Fitting a minibinder to a Eucalyptus MORF domain

An exposed strand bordered by aromatic and aliphatic side chains poses a double chemical problem: its backbone needs hydrogen-bond partners, while its nonpolar surroundings need cover from water. Such a site, with a few charged groups nearby, lies on the target here, the MORF/ORRM1/DAG-like MORF domain-containing protein of Eucalyptus grandis. All structures and binding effects below are computer predictions, not measurements.

Target sequence, possibly one domain of the protein: MHWLVVMEGPEGDPTRDEIIDTYIKTVAQVVKSEEKARSKIYTVDTEPYYFAFGVNVFPKLAFKLAGLPRVRWVVVDAYLPLRKGCGAWKL

Starting minibinder, 92 residues: GKSLKEVLLQKLDDNGEFTEEYVIVALAVAEEGYEITIDDLKELAQILLRARAKRLGEDLDKYNDLEFIELSKNELIAIDSDGEEFYVEVLN

In silico complex, binder last:
């Protein structure tokens, strides 16, 4: 299942690579391996005021991620059917 | 077992009526029974609108300074810089 994990904004002015490393380390706290964490992250966003990544994990792990200190929200990244049959609104 | 929290975000037309453009967002929360606050809902509205705009290639800046009208403890209207209105409600 795909989830969007929204993080608190990083401290300071980190590079994109430093932000992505934070995402990897965040997932590694619940999957116990940075290599596994990298394999489960399918997208990253590092823009100001939108620090988020997509992760492919079972719901049990998503709830564990939601309990981590710097995680703001864990949102199902589901393609929901719209009334007109298009995916115009997708997270 | 744990259940997901659900939030509705729905675009309003120029008359303040619901349009067919909506999404129901499911959230995993760490604590079972957590009550999404009105301040949480404001943050979620901005996050969701910016996330959609990014994926559609739209201008993110119009969601930087949303205005809000609180309708109850569980619902609000978000207003973007172009004056477009979005109804936002905690469903459970």
């Amino acid at each position: 299942m795909h989830w969007l994990v929204v993080m608190e904004g990083p401290e300071g002015d980190p590079t994109r690579d430093e932000i992505i490393d934070t995402y990897i380390k965040t997932v590694a706290q619940v999957v116990k391996s940075e290599e596994k964490a990298r394999s489960k992250i399918y997208t990253v966003d590092t823009e100001p005021y939108y620090f988020a990544f997509g992760v492919n994990v079972f719901p049990k792990l998503a709830f564990k991620l939601a309990g981590l200190p710097r995680v703001r929200w864990v949102v199902v990244d589901a393609y929901l059917p719209l009334r007109k049959g298009c995916g115009a609104w997708k997270l | 077992g744990k259940s997901l929290k659900e939030v509705l975000l729905q675009k309003l037309d120029d008359n303040g009526e619901f349009t067919e453009e909506y999404v129901i967002v499911a959230l995993a929360v760490a604590e079972e029974g957590y009550e999404i606050t009105i301040d949480d809902l404001k943050e979620l509205a901005q996050i969701l609108l910016r996330a959609r705009a990014k994926r559609l290639g739209e201008d993110l800046d119009k969601y930087n300074d949303l205005e809000f009208i609180e309708l109850s403890k569980n619902e609000l209207i978000a207003i973007d810089s172009d004056g477009e209105e979005f109804y936002v409600e905690v469903l459970n």

Each mutant is made from, and compared with, the best design so far, called the reference. Replacements are always in the binder.

1. Q: Binder Tyr22, in strand 2, only grazes target Leu82. What does Y22D do? A: Predicted affinity falls sharply, and the mutant cannot be placed reliably on the target. So light a contact does not explain the loss. Aspartate is a poor strand former and may unsettle the binder's own fold.

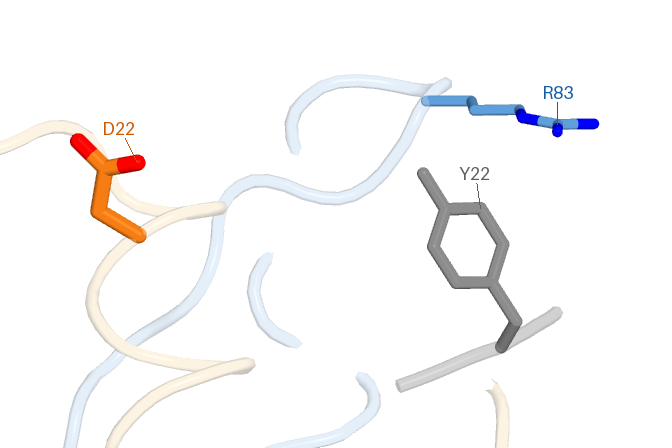
Y22D laid onto the reference pose near target Arg83, with the old side chain gray, the new one orange and the target blue. Throughout, dashed lines are the polar contacts of just the one model drawn; the text goes by what most predictions agree on, which may be fewer bonds.

2. Q: Binder Ala28, in strand 2, rests against target Phe63 and Val74 and shares a backbone hydrogen bond with the latter. How does A28Q fare? A: It is a far poorer predicted binder, with no dependable bound arrangement. Paired backbones probably leave too little room for a long, polar side chain.

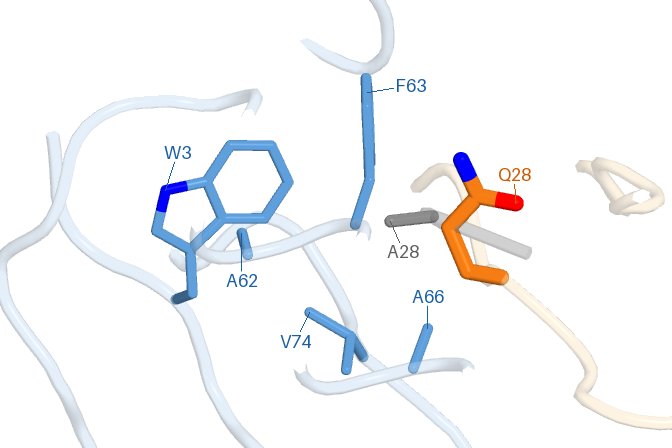
A28Q among target Trp3, Ala62, Phe63, Ala66 and Val74.

3. Q: Binder Val29, in strand 2, lightly brushes target Phe63 and Ala66. What follows from V29A? A: The mutant is predicted to bind far worse, and no convincing complex forms. Valine's branched side chain favors strands, so it may matter more for holding the binder's shape than for touching the target.

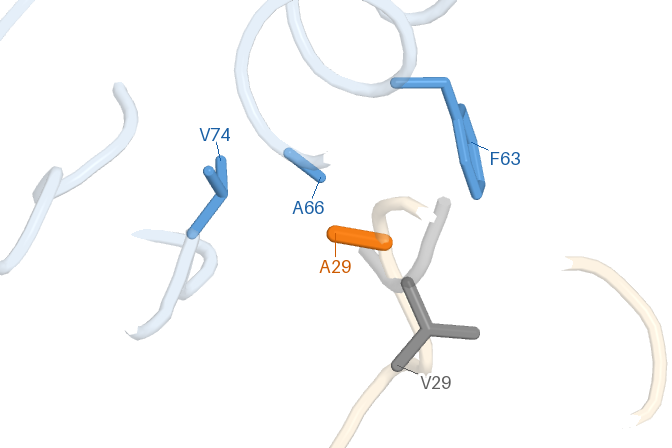
V29A laid onto the reference pose, with target Phe63, Ala66 and Val74.

4. Q: Binder Val29 skims target Phe63 and Ala66, while Arg55, in binder helix 1, forms a salt bridge with target Asp77. What about V29N/R55Q? A: Predicted affinity falls. The binder shifts, Asn29 grazes target Ala66 and Arg72, and Gln55 lies against target Tyr79, hydrogen-bonding to its backbone. Losing the strand-favoring valine may again be costly, but the two effects are not separated.

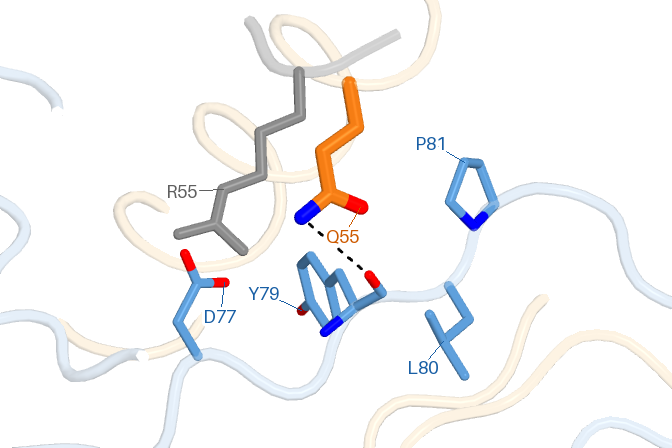
R55Q, with the reference laid onto the new pose, near target Asp77, Tyr79, Leu80 and Pro81.

5. Q: Binder Ala51, in helix 1, has no lasting contact with the target. What does A51K bring? A: Predicted affinity is about unchanged, and the reference stays. In a shifted pose, Lys51 forms a salt bridge with target Asp77 and a hydrogen bond to the backbone of target Ala78. Binder Arg55 loses its own bridge, so one ion pair seems simply to replace another.

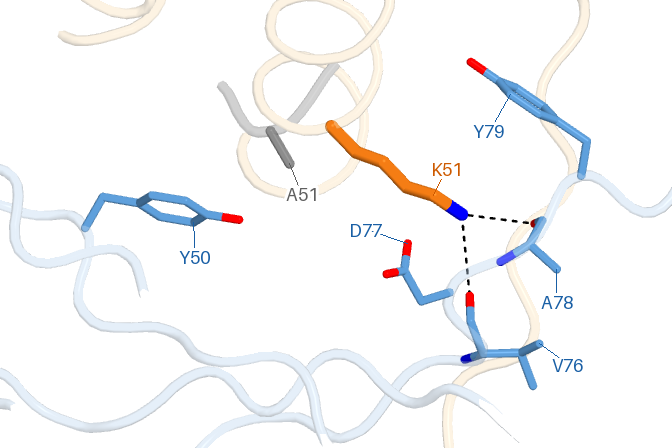
A51K with target Tyr50, Val76, Asp77, Ala78 and Tyr79.

6. Q: In binder strand 2, Ile24 makes no steady target contact, while Ala28 meets target Phe63 and Val74. How does I24W/A28W compare? A: It is a poorer predicted binder. The binder moves, setting Trp24 against target Ala78 and Tyr79, and Trp28 against target Trp73 and Val75. The backbone bond to target Val74 disappears, suggesting that bulk disrupts the strand pairing.

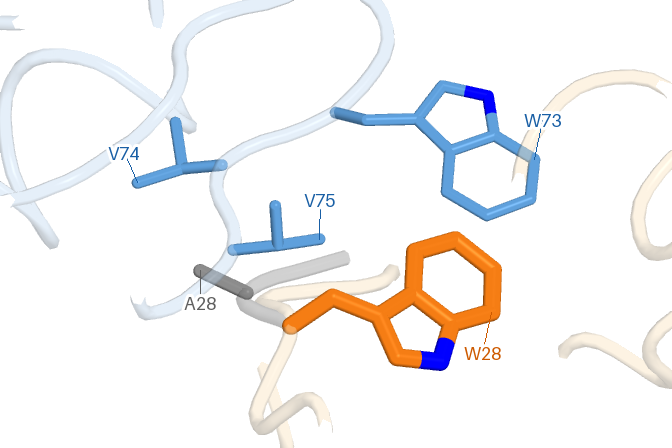
A28W, with the reference laid onto the new pose, beside target Trp73, Val74 and Val75.

7. Q: What does A28W do alone, replacing the alanine that sits against target Phe63 and Val74? A: Predicted affinity falls steeply, leaving no trustworthy pose. Like glutamine, tryptophan is probably too large here. Trp24 apparently softens the damage in the previous mutant, perhaps by supporting another placement.

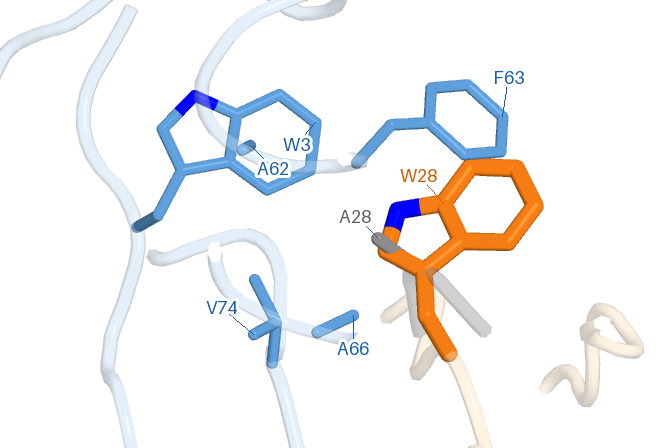
A28W among target Trp3, Ala62, Phe63, Ala66 and Val74.

8. Q: Binder Ala26, in strand 2, touches target Val76 and pairs with its backbone, while binder loop residue Ala30 meets target Ala66. What is the effect of A26L/A30S? A: The mutant is predicted to bind worse. After a shift, Leu26 only skims target Val74, Val75 and Val76, without the backbone bond, and Ser30 brushes target Val71 and Arg72. Leucine may push the strands apart, though serine could also contribute.

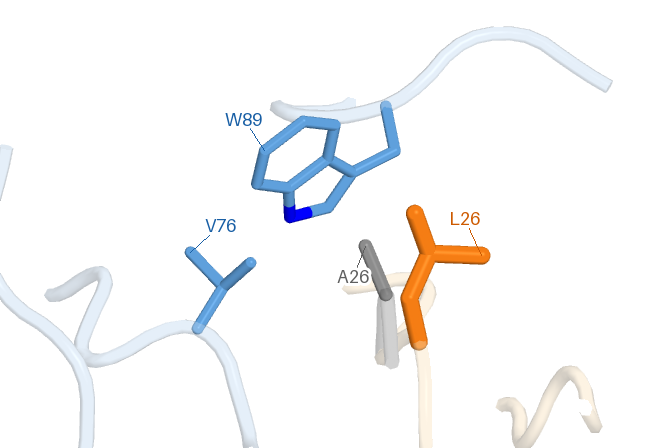
A26L beside target Val76 and Trp89.

9. Q: Binder Lys2, in a loop, leans on target Phe63. How does K2L fare? A: Predicted affinity falls. The pose shifts, yet Leu2 still lies against the same ring. Leucine ordinarily suits an aromatic neighbor, so the contacts leave this result unexplained.

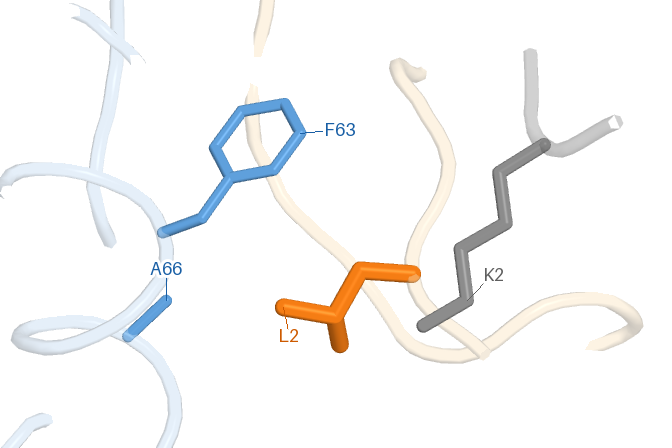
K2L, with the reference laid onto the new pose, near target Phe63 and Ala66.

10. Q: Binder Arg50, in helix 1, has no steady partner on the target. What follows from R50F? A: The mutant is a better predicted binder and becomes the reference. The pose shifts, Phe50 settles against target Tyr49 and Tyr50, and binder Asn64 also reaches target Tyr49. The gain probably comes from covering these aromatic rings with a rigid, nonpolar side chain.

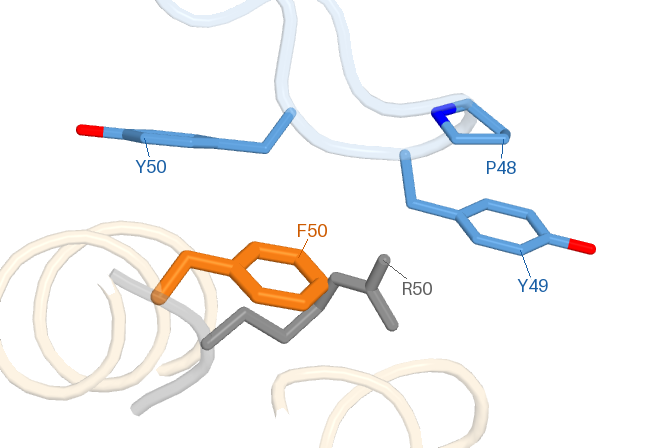
R50F with target Pro48, Tyr49 and Tyr50.

11. Q: In the reference now carrying Phe50, Leu60 of binder helix 2 rests on target Glu47. What does L60E do? A: It is predicted to bind worse. Glu60 finds no steady contact, and the binder shifts, gaining a contact with target Leu82 but losing ones with target Trp3 and Trp73. Repulsion between the two glutamates is a plausible cause.

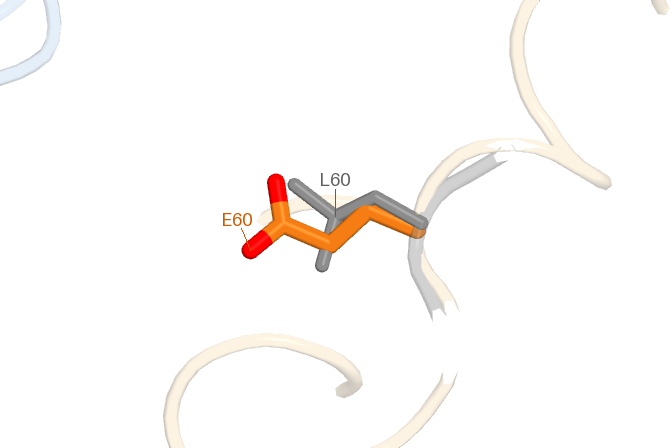
L60E, with the reference laid onto the new pose and no target residue near enough to draw.

12. Q: In binder helix 1, Asp40 touches target Trp73, while Arg55 bridges to target Asp77 and meets target Tyr79 through packing and a hydrogen bond. How does D40E/R55H compare? A: Predicted affinity falls. Both aromatic contacts survive, but the salt bridge goes, and backbone pairing with target Val76 passes from binder Leu27, where this reference has it, to Ala26. Neither replacement can be blamed alone.

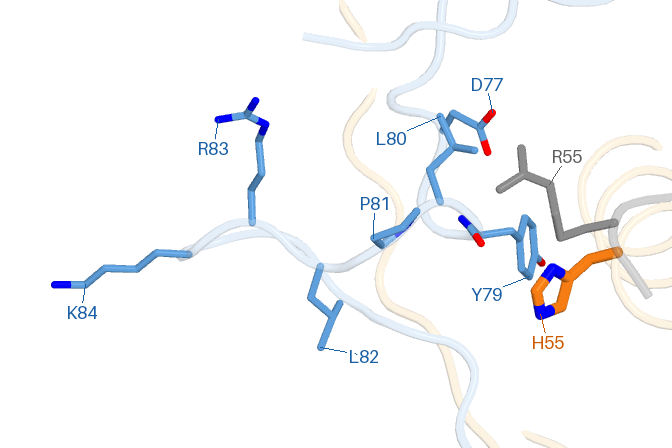
R55H with target Asp77 and Tyr79 through Lys84.

13. Q: Binder Arg55 engages target Asp77 and Tyr79. What happens when R55D reverses its charge? A: Predicted affinity stays about level, and the reference is kept. Asp55 sits near the like charge of target Asp77, but the binder shifts, bringing its Val23 onto target Leu82 and its Val25 into backbone pairing with target Leu80. These contacts may compensate, and the salt bridge appears dispensable.

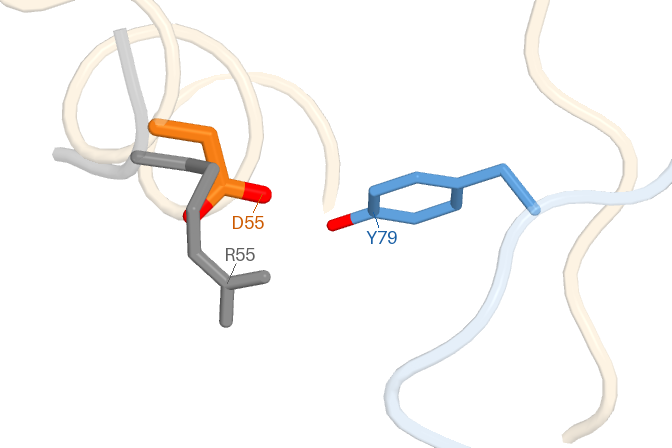
R55D, with the reference laid onto the new pose, beside target Tyr79.

14. Q: In binder helix 1, Glu43 forms a salt bridge with target Arg72 and a hydrogen bond with target Trp73, while Arg52 grazes target Tyr79. What does E43Y/R52M bring? A: It is predicted to bind about as well and is not carried forward. In a shifted pose, Tyr43 lies against target Val6, Arg72 and Trp73, and Met52 against target Tyr79 and Trp89. Added packing may roughly balance the lost polar bonds.

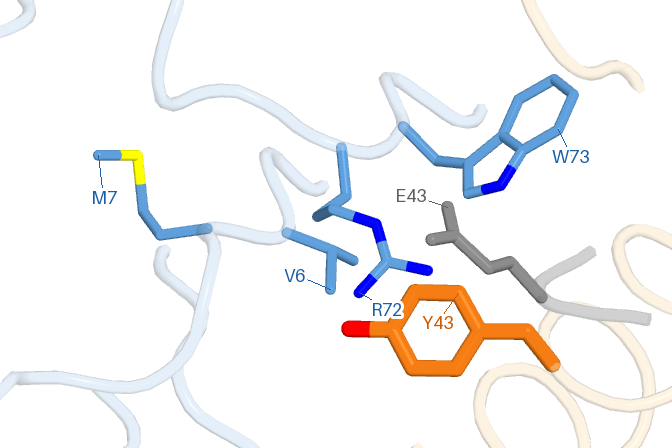
E43Y with target Val6, Met7, Arg72 and Trp73.

15. Q: Binder Lys2 touches target Phe63, and Leu27, in binder strand 2, contacts target Val76 and pairs with its backbone. What about K2G/L27V? A: Predicted affinity rises, and both replacements join Phe50 in the reference. Gly2 hardly reaches target Phe63, Val27 lies against target Trp73 and Val75, and binder Ala26 again pairs with target Val76. Binder Val23 and Val25 gain contacts while Ala28 and Val29 lose some. Valine may favor this strand alignment, but its share cannot be separated from glycine's.

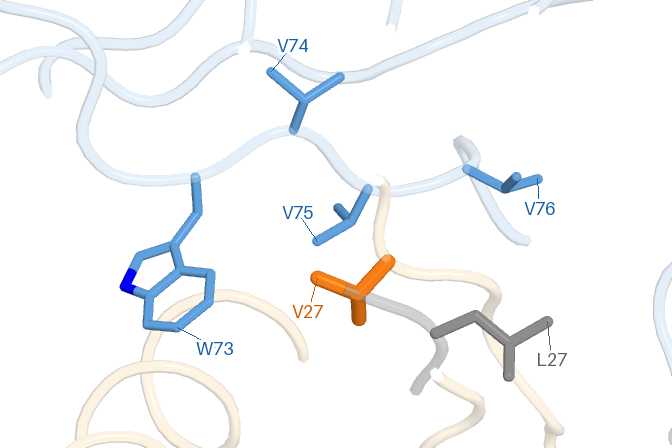
L27V along target Trp73, Val74, Val75 and Val76.

16. Q: Binder Val23, in strand 2, sits against target Ala78 and Trp89. What does V23L do? A: Predicted affinity is much the same, so valine stays. Leu23 keeps the contact with target Ala78 but not Trp89, which suggests some latitude in the shape of this nonpolar side chain.

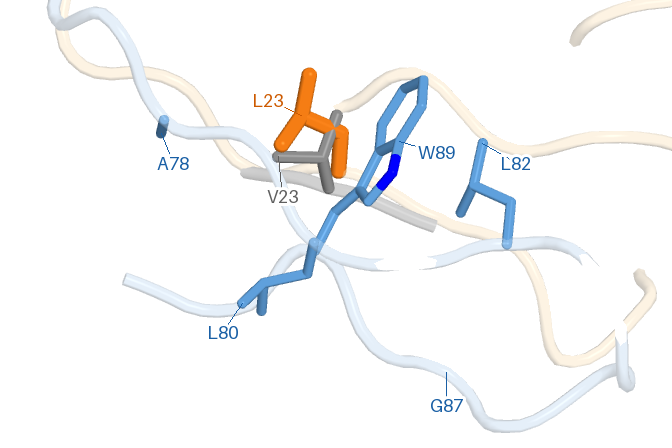
V23L with target Ala78, Leu80, Leu82, Gly87 and Trp89.

17. Q: Binder Ala26 touches target Val76 and shares a backbone hydrogen bond with it. How does A26P fare? A: The mutant is predicted to bind better and becomes the reference. Pro26 keeps both interactions, and binder Val25 gains contact with target Ala78. Proline has no amide hydrogen, but its carbonyl can still accept a bond. Its compact ring may hold the backbone in a suitable shape without leucine's reach.

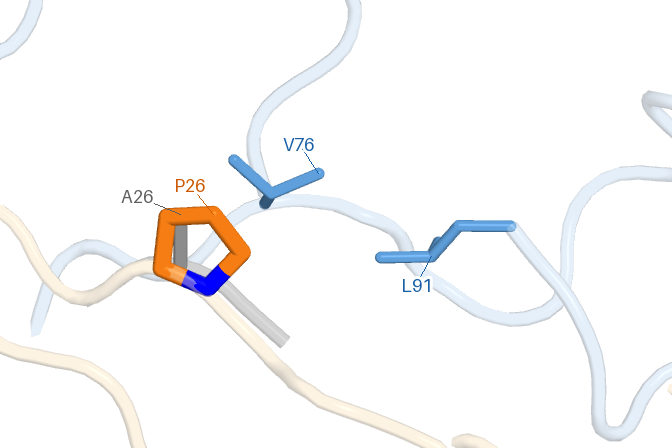
A26P beside target Val76 and Leu91.

The best design overall is K2G/A26P/L27V/R50F, a far better predicted binder than the start, with a confidently modelled interface.

Its sequence: GGSLKEVLLQKLDDNGEFTEEYVIVPVAVAEEGYEITIDDLKELAQILLFARAKRLGEDLDKYNDLEFIELSKNELIAIDSDGEEFYVEVLN

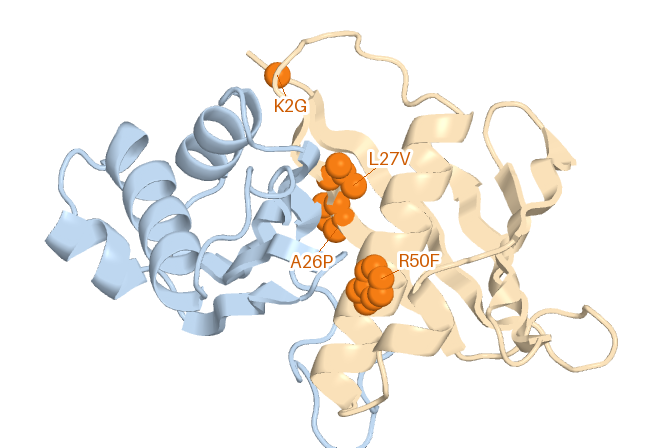
The final complex, with the target pale blue, the binder pale orange and side chains that differ from the start as orange spheres.

The predictions favor a binder strand paired closely with the target's backbone, with binder Pro26 bonded to target Val76 and binder Ala28 to target Val74. Both positions appear to want compact side chains, especially 28, which faces target Trp3 and Phe63. Binder valines at 23, 25 and 27 cover the nonpolar surface of target Trp73, Val75, Ala78, Tyr79 and Trp89, although Val27 is tested only together with Gly2.

From binder helix 1, the predictions favor an aromatic ring at position 50 against target Tyr49 and Tyr50. In the modelled complex, binder Asp40, Leu44 and Ile47 also cover target Trp73, binder Glu43 pairs with target Arg72, and binder Lys54 with target Asp45 and Glu47. The salt bridges from binder positions 43 and 55 seem exchangeable for other contacts.

The predictions argue against large side chains at binder position 28, giving up Val29, aspartate in place of Tyr22, leucine at position 2, and an acid at position 60 beside target Glu47. Even a residue that scarcely meets the target can be costly to replace, perhaps because it supports the strand that does.